Nanobody substitutions against gamma-glutamylcyclotransferase

The starting design is a 123-residue nanobody: AVQLQASGGGFVQPGGSLRLSCAASGFLGNVYFMGWFRQAPGKEREFVSAIRWRGSSAYYADSVKGRFTISRDNSKNTVYLQMNSLRAEDTATYYCAALVTLPDYGPPITYYWGQGTQVTVSS

Its target is gamma-glutamylcyclotransferase from Neoptera, possibly a single domain of it: MVHHFSCLSRWSFALICANVALHHVYAGGILESQVMKDTMSGKFLYFAYGSNLLAQRILINNPSAVRAGTAKLNDYRLDFVGHSKLWNGAPSTIVPLPGKHVWGALWMLDDADKENLDRQEGVHTNTYFPLEVQVTSNDGKVMTARTYRQTAEIEELVDLSKLPNERCPSATYLNTILKGAKESSLPDEYQELLRAIRHNGYVVTGEIAERLNLEM

The two are predicted to dock like this:
């Protein structure tokens, strides 16, 4: 739990509760739990699956965000619903679906920035709501991360290559996701699934396009 | 908590049919999906099919599409899996499962599991 203190119920323990006698030594793994706890002090993980896969995008609103790896969220699927005026298309969400998964980037943020992140995600307008999820890194480590899901319900889950027009992301939004997926080293197979998502063809211009330096 | 009672397993020849049933009881207010997973000896448990608890949308693993049909009877809080054109590779213990979400703040999903029912497809 601590380099000099305790176990935590899940994270840890990944490891640890109870009375630990320190008479054993972990070659190569010593203090792994303590290092993780120290790096998480005053910070939280954010799991991004949409435009915030791209560092250039997340840093616009969260300049202190630091990459903390790549992870998979089981029993959800990526989907699209609603309308973003910024992107002129449906923004992303995640919905529960047994047997499916979502890949995303992990970002480390300071606890002091949580309220700002919530506001940027539209929590105060009930566009998205926050949730804490367990995600699994490529090496099998399970971590708790904050993420966001739209409040809008999706009544029918369709093949993303066949999204109805009103649920399509814009071309610029999908390209931002694709660039972020590549930058975040999401699995190649998952990137191919993203490329197959139907989009509405709209190319965003103006400030956001300039700040992201996107090519279409 | 949700309690699940599965039934309907048995022995069948290749090409045959079975129908599994899963009766749900207890608190069902947070159930989002009901469905089936299966586990063959020496393999990990795998998704088979699920149906939205409120709604009509059904989902299938690729390996069973076109052969299996999931349905629900809300008056009995029961989910059925009709398994047709069974193959030897469908042999497994089948587990009924309920995917539950908490009612506030978009919580983690949680599974409740029934006891397994054996399906054996052999000539």
């Amino acid at each position: 739990m601590v380099h000099h203190f305790s176990c935590l119920s899940r994270w840890s323990f990944a490891l640890i509760c109870a009375n630990v006698a320190l008479h054993h030594v972990y070659a190569g793994g010593i203090l792994e739990s303590q290092v993780m706890k120290d790096t998480m002090s005053g910070k939280f993980l954010y799991f991004a699956y949409g435009s915030n896969l791209l560092a250039q995008r997340i840093l616009i609103n969260n300049p202190s965000a630091v990459r903390a790896g790549t992870a998979k969220l089981n029993d959800y699927r990526l989907d699209f619903v609603g309308h973003s005026k910024l992107w002129n298309g449906a923004p992303s969400t995640i919905v529960p679906l047994p047997g499916k998964h979502v890949w995303g980037a992990l970002w480390m943020l300071d606890d002091a920035d949580k309220e700002n992140l919530d506001r940027q995600e539209g929590v105060h307008t009930n566009t998205y709501f926050p949730l804490e999820v367990q995600v699994t890194s490529n090496d099998g480590k399970v971590m708790t991360a904050r993420t966001y899901r739209q409040t809008a319900e999706i009544e029918e889950l369709v093949d993303l290559s066949k999204l109805p027009n009103e649920r399509c992301p814009s071309a610029t939004y999908l390209n931002t996701i694709l660039k972020g997926a590549k930058e975040s080293s999401l699995p190649d197979e998952y990137q191919e699934l993203l490329r197959a998502i139907r989009h509405n063809g709209y190319v965003v211009t103006g400030e956001i396009a300039e700040r992201l330096n996107l090519e279409m | 908590a949700v309690q699940l009672q599965a039934s309907g397993g048995g022995f069948v020849q290749p090409g045959g049919s079975l129908r599994l049933s899963c009766a749900a009881s207890g608190f069902l207010g947070n159930v989002y999906f009901m469905g089936w997973f299966r586990q063959a000896p020496g393999k990990e448990r795998e998704f088979v099919s699920a149906i939205r608890w409120r709604g009509s949308s059904a989902y299938y693993a690729d390996s069973v599409k076109g052969r299996f049909t999931i349905s629900r009877d809300n008056s009995k809080n029961t989910v059925y899996l009709q398994m047709n054109s069974l193959r030897a590779e469908d042999t497994a213990t089948y587990y009924c499962a309920a995917l539950v979400t908490l009612p506030d703040y978009g919580p983690p999903i949680t599974y409740y599991w029934g006891q397994g029912t054996q399906v054996t497809v052999s000539s």

Numbering runs sequentially along each chain, without an antibody scheme. The binder gathers Y32 and F33 (CDR1), F47 (framework), A50 and Y59 (CDR2), and L99 (CDR3) around the target's P96, L97, P98 and G99, where a strand runs into a loop. Alongside, binder I109 and Y111 meet target D75, while binder R52 hydrogen-bonds to the backbone of target I154.

All structures and changes in binding here are computed, not measured. Each step makes substitutions in the parent, the best binder so far.

1. This step changes S to R at position 57, Y to F at 105 and I to Q at 109. S57 grazes target E155 and E156, Y105 has no stable contact, and I109 rests against target D75, Y76 and P96. Does the variant improve binding?

Prediction: No, a large regression, and the parent stays. No reliable pose emerges. Putting a polar amide where isoleucine met tyrosine and proline rings may be responsible, though no substitution is isolated.

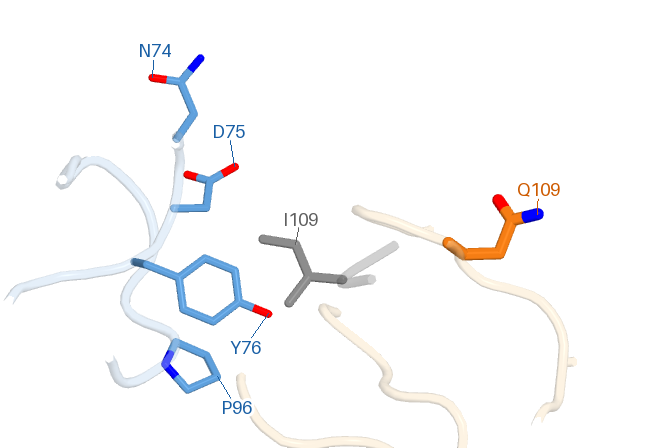
I to Q at position 109, overlaid on the parent's pose near target N74, D75, Y76 and P96, with the old side chain gray, the new orange and target residues blue. Here and below, any dashes link polar atoms that lie close in one sampled model; the text goes by what most predictions agree on, which may be fewer bonds.

2. Binder Y32 lies against target P96 and hydrogen-bonds to target R149, while binder L99 touches target P98. Does changing Y to K at position 32 and L to M at 99 reduce binding?

Prediction: No, it increases it, and this variant becomes the parent. The binder shifts, with M99 still on target P98 and K32 making no lasting contact. These contacts do not explain the gain.

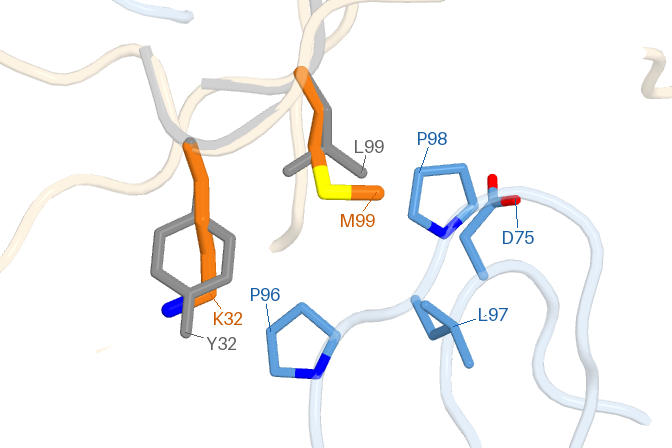
L to M at position 99 and Y to K at 32 near target D75 and P96 to P98, with the old binder overlaid on the new pose.

3. In CDR3, V100 and T110 have no stable target contact, and G106 brushes target E132. Do V to R at position 100, G to W at 106 and T to D at 110 leave binding better or worse?

Prediction: Far worse, so the parent stays. W106 lies along target E132, V133 and Q134 in an altered pose. Losing a flexible glycine while adding charges may distort the loop enough to outweigh that contact.

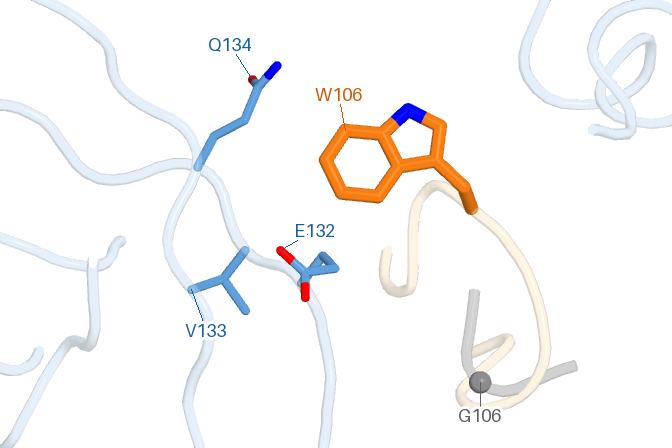
G to W at position 106 near target E132, V133 and Q134, with the old binder overlaid on the new pose.

4. Binder Y111 packs against and hydrogen-bonds to target D75, while its neighbor T110 has no regular partner. Is T to L at position 110 with Y to W at 111 an upgrade?

Prediction: No, a downgrade, and neither is kept. The pose moves, and W111 touches target D75 and P98 without the hydrogen bond. Tyrosine's hydroxyl probably suits that carboxylate better than the larger indole does.

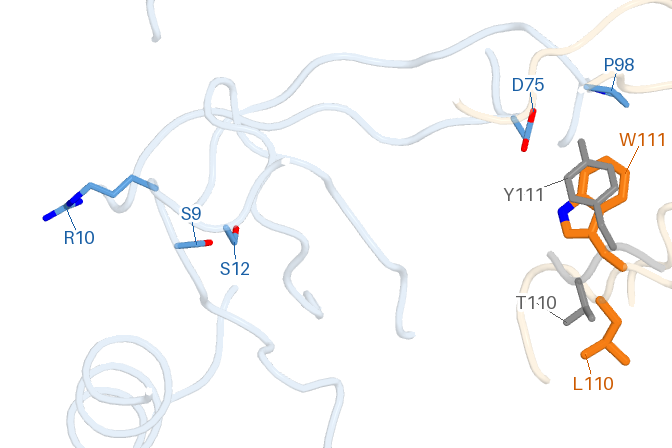
Y to W at position 111 and T to L at 110, with target S9, R10, S12, D75 and P98.

5. Binder F33 covers target L97 and P98, binder P107 has no stable contact, and binder Y111 bonds to target D75. Will F to L at position 33, P to L at 107 and Y to R at 111 let the binder engage more strongly?

Prediction: No, much less strongly, and the parent stays. The variant cannot be placed reliably. Arginine could in principle pair with aspartate, but losing both aromatic rings may cost more.

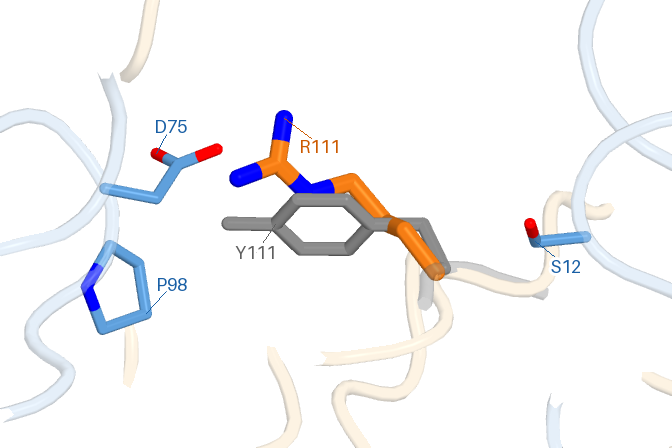
Y to R at position 111, overlaid on the parent's pose near target S12, D75 and P98.

6. This step changes F to H at position 33, which sits on target L97 and P98, and Y to R at 112, which makes no consistent contact. Is the variant an improvement?

Prediction: No, a large regression, and it is dropped. Its pose is uncertain. Polar histidine may suit the leucine and proline surface poorly, although R112 could also contribute.

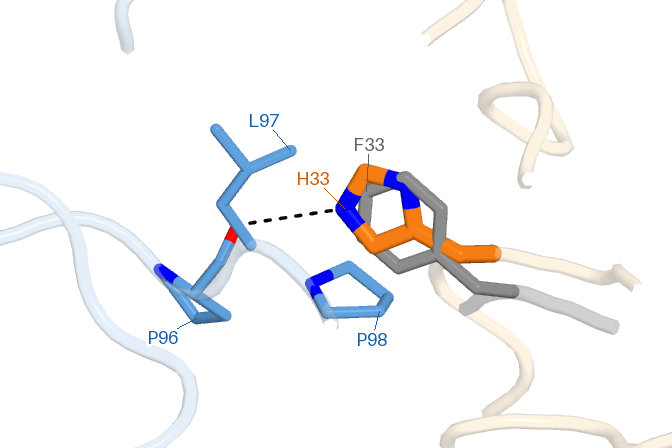
F to H at position 33, with target P96, L97 and P98.

7. Binder V100 lacks a steady partner, and binder P108 skims target Y76 and E132. Does V to A at position 100 with P to Q at 108 reduce binding?

Prediction: Yes, it reduces it, so the parent stays. In a shifted pose, Q108 hydrogen-bonds to the backbone of target E132, and binder M99 reaches target P96. Binder P107 gains a backbone hydrogen bond to target Y76 and packing against target L131. These added contacts leave the decline unexplained.

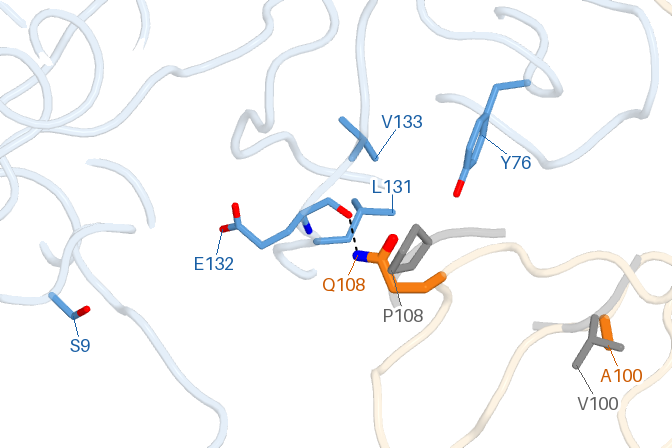
P to Q at position 108 and V to A at 100, with target S9, Y76 and L131 to V133.

8. Binder P108 lightly touches target Y76 and E132, and binder Y111 bonds to target D75. Do P to N at position 108 and Y to G at 111 leave binding better or worse?

Prediction: Far worse, and neither is kept. There is no dependable pose. Glycine cannot replace tyrosine's ring or hydroxyl, and both substitutions may loosen CDR3.

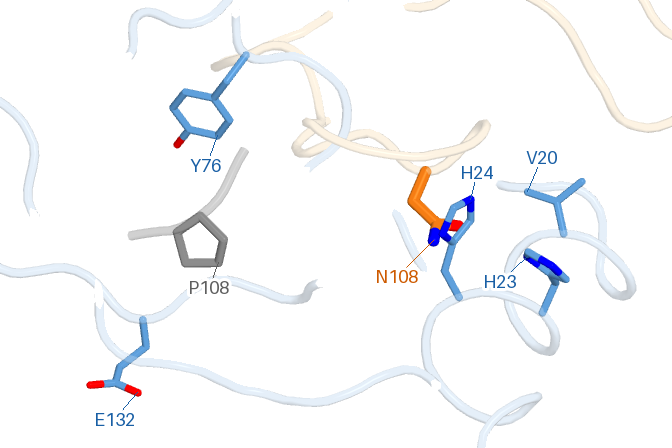
P to N at position 108, overlaid on the parent's pose near target V20, H23, H24, Y76 and E132.

9. G26 in CDR1 has no stable contact, whereas binder Y111 holds target D75. Is G to L at position 26 with Y to S at 111 an upgrade?

Prediction: No, a steep downgrade, and the parent stays. The binder's placement is unresolved. Serine keeps a hydroxyl but is probably too short to reach target D75, and L26 may have its own cost.

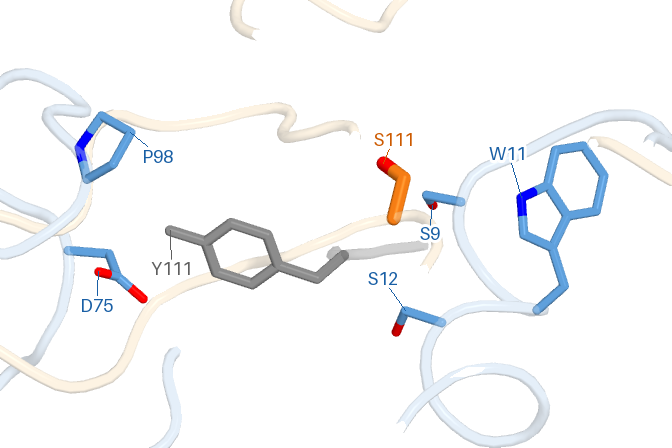
Y to S at position 111, overlaid on the parent's pose near target S9, W11, S12, D75 and P98.

10. Binder F33 rests on target L97 and P98, while binder Y112 has no regular partner. Will F to L at position 33 and Y to R at 112 strengthen engagement?

Prediction: No, they greatly weaken it, and both are dropped. No trustworthy pose results. Hydrophobicity without a ring may be insufficient at 33, but R112, shared with step 6, could explain both outcomes.

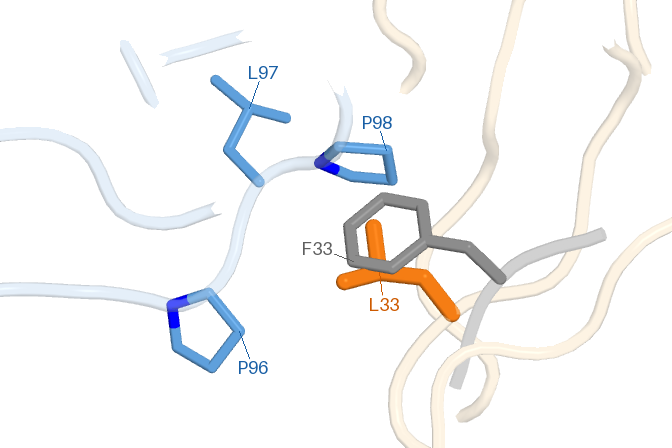
F to L at position 33, with target P96, L97 and P98.

11. Neither Y105 nor P107 in the parent's CDR3 touches the target consistently. Does Y to R at position 105 with P to G at 107 improve binding?

Prediction: Yes, an improvement, giving a new parent. The pose adjusts, R105 lies against target F129 and T151, and G107 grazes target Y76. Arginine's long, flat-tipped side chain can suit an aromatic neighbor, and glycine may help the loop deliver it, but their effects are not separated.

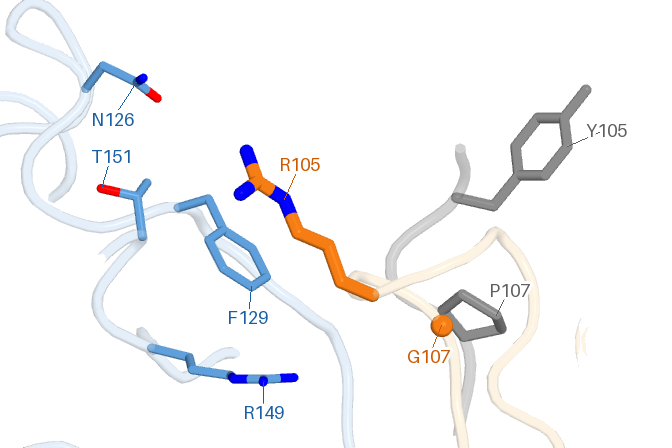
Y to R at position 105 and P to G at 107 near target N126, F129, R149 and T151, with the old binder overlaid on the new pose.

12. Binder F33 now spans target P96, L97 and P98, and binder Y59 meets target L97 and L157. Does F to Y at position 33 with Y to I at 59 reduce binding?

Prediction: Yes, it reduces it, and the parent stays. Y33 loses target P96 and I59 loses target L157. The reduced nonpolar packing probably outweighs a new hydrogen bond from binder R52 to the backbone of target E155.

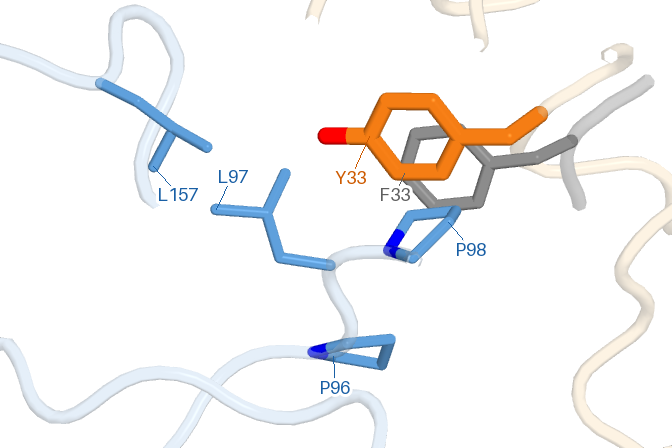
F to Y at position 33, with target P96, L97, P98 and L157.

13. In CDR3, R105 contacts target F129 and T151, G107 brushes target Y76, and I109 sits on target D75 and Y76. Do R to E at position 105, G to K at 107 and I to Y at 109 leave binding better or worse?

Prediction: Far worse, and none is kept. E105 lands near target E153, and K107 finds no steady partner. Y109 retains the packing and hydrogen-bonds to target D75 and the backbone of target N74. Repulsion between the glutamates, or lost glycine flexibility, may override those bonds.

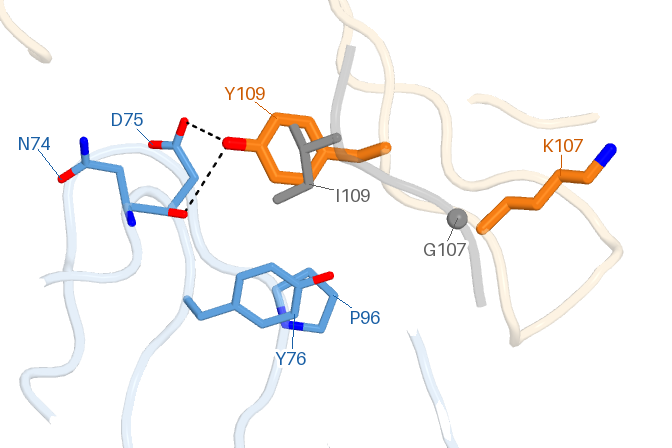
I to Y at position 109 and G to K at 107, with target N74, D75, Y76 and P96.

14. In the binder, K32 has no stable contact, M99 covers target P96 and P98, and P108 skims target E132. Is K to L at position 32, with M to L at 99 and P to Q at 108, an upgrade?

Prediction: Yes, an upgrade, and it becomes the parent. L32 settles on target P96, while L99 keeps only target P98. Q108 rests against target E132 and hydrogen-bonds to its backbone. Leucine plausibly suits the proline ring, but Q108 made the same bond in the weaker variant of step 7, so that bond alone guarantees no gain.

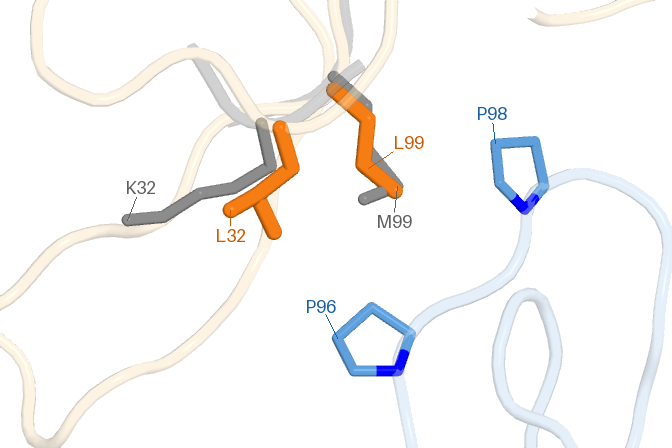
M to L at position 99 and K to L at 32, with target P96 and P98.

15. Binder L99 touches target P98, and binder Q108 packs against and bonds to target E132. Will L to F at position 99 and Q to H at 108 let the binder engage more strongly?

Prediction: No, much less strongly, so the parent stays. F99 spreads over target D75 and P96 to P98, while H108 keeps the backbone bond without the packing. Binder F33 loses target P96, and binder I109 loses target D75, suggesting that the bulky F99 crowds its neighbors.

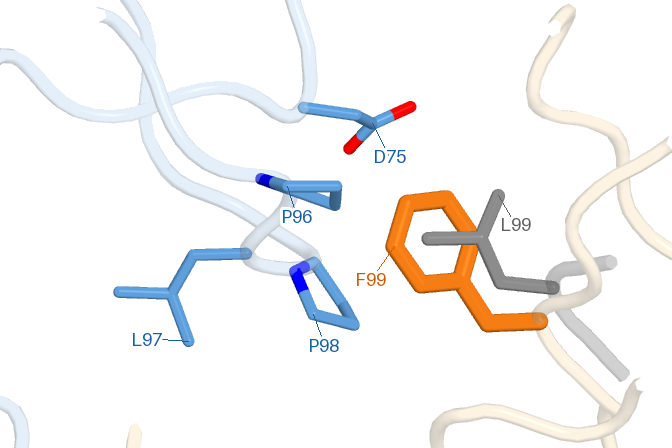
L to F at position 99, with target D75, P96, L97 and P98.

The best design combines steps 2, 11 and 14 and is predicted to bind far better than the start: AVQLQASGGGFVQPGGSLRLSCAASGFLGNVLFMGWFRQAPGKEREFVSAIRWRGSSAYYADSVKGRFTISRDNSKNTVYLQMNSLRAEDTATYYCAALVTLPDRGGQITYYWGQGTQVTVSS

It differs from the start by L32, R105, G107 and Q108, and its interface is modelled with confidence.

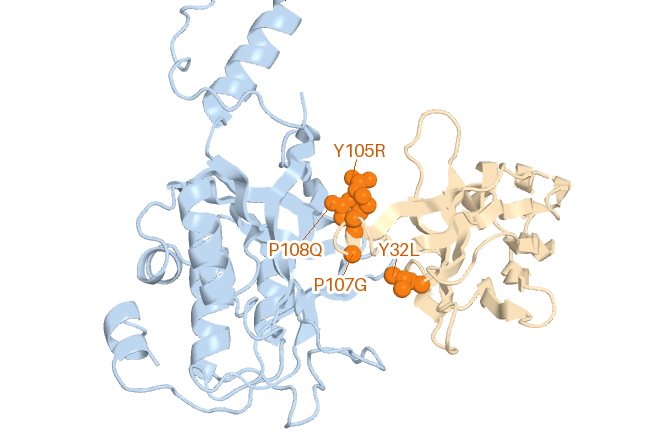
The final complex, with the target pale blue, the binder pale orange and side chains that differ from the start as orange spheres.

The predictions favor a nonpolar cradle around target P96 to G99, built from binder L32, F33, F47, A50, Y59 and L99. Beside it, they favor isoleucine at binder position 109 against target D75, Y76 and P96, and tyrosine at 111 to hydrogen-bond with target D75. Glutamine at 108 reaches the backbone of target E132, though its own benefit is uncertain. Binder R105 and G107 are favored as a pair, even though neither is among the final model's main contacts.

Because substitutions always come in groups, the cautions are inferences. The predictions disfavor replacing binder F33, I109 or Y111, placing an acid at 105 near target E153, and adding bulky rings at 99 or 106, even when those rings touch more of the target.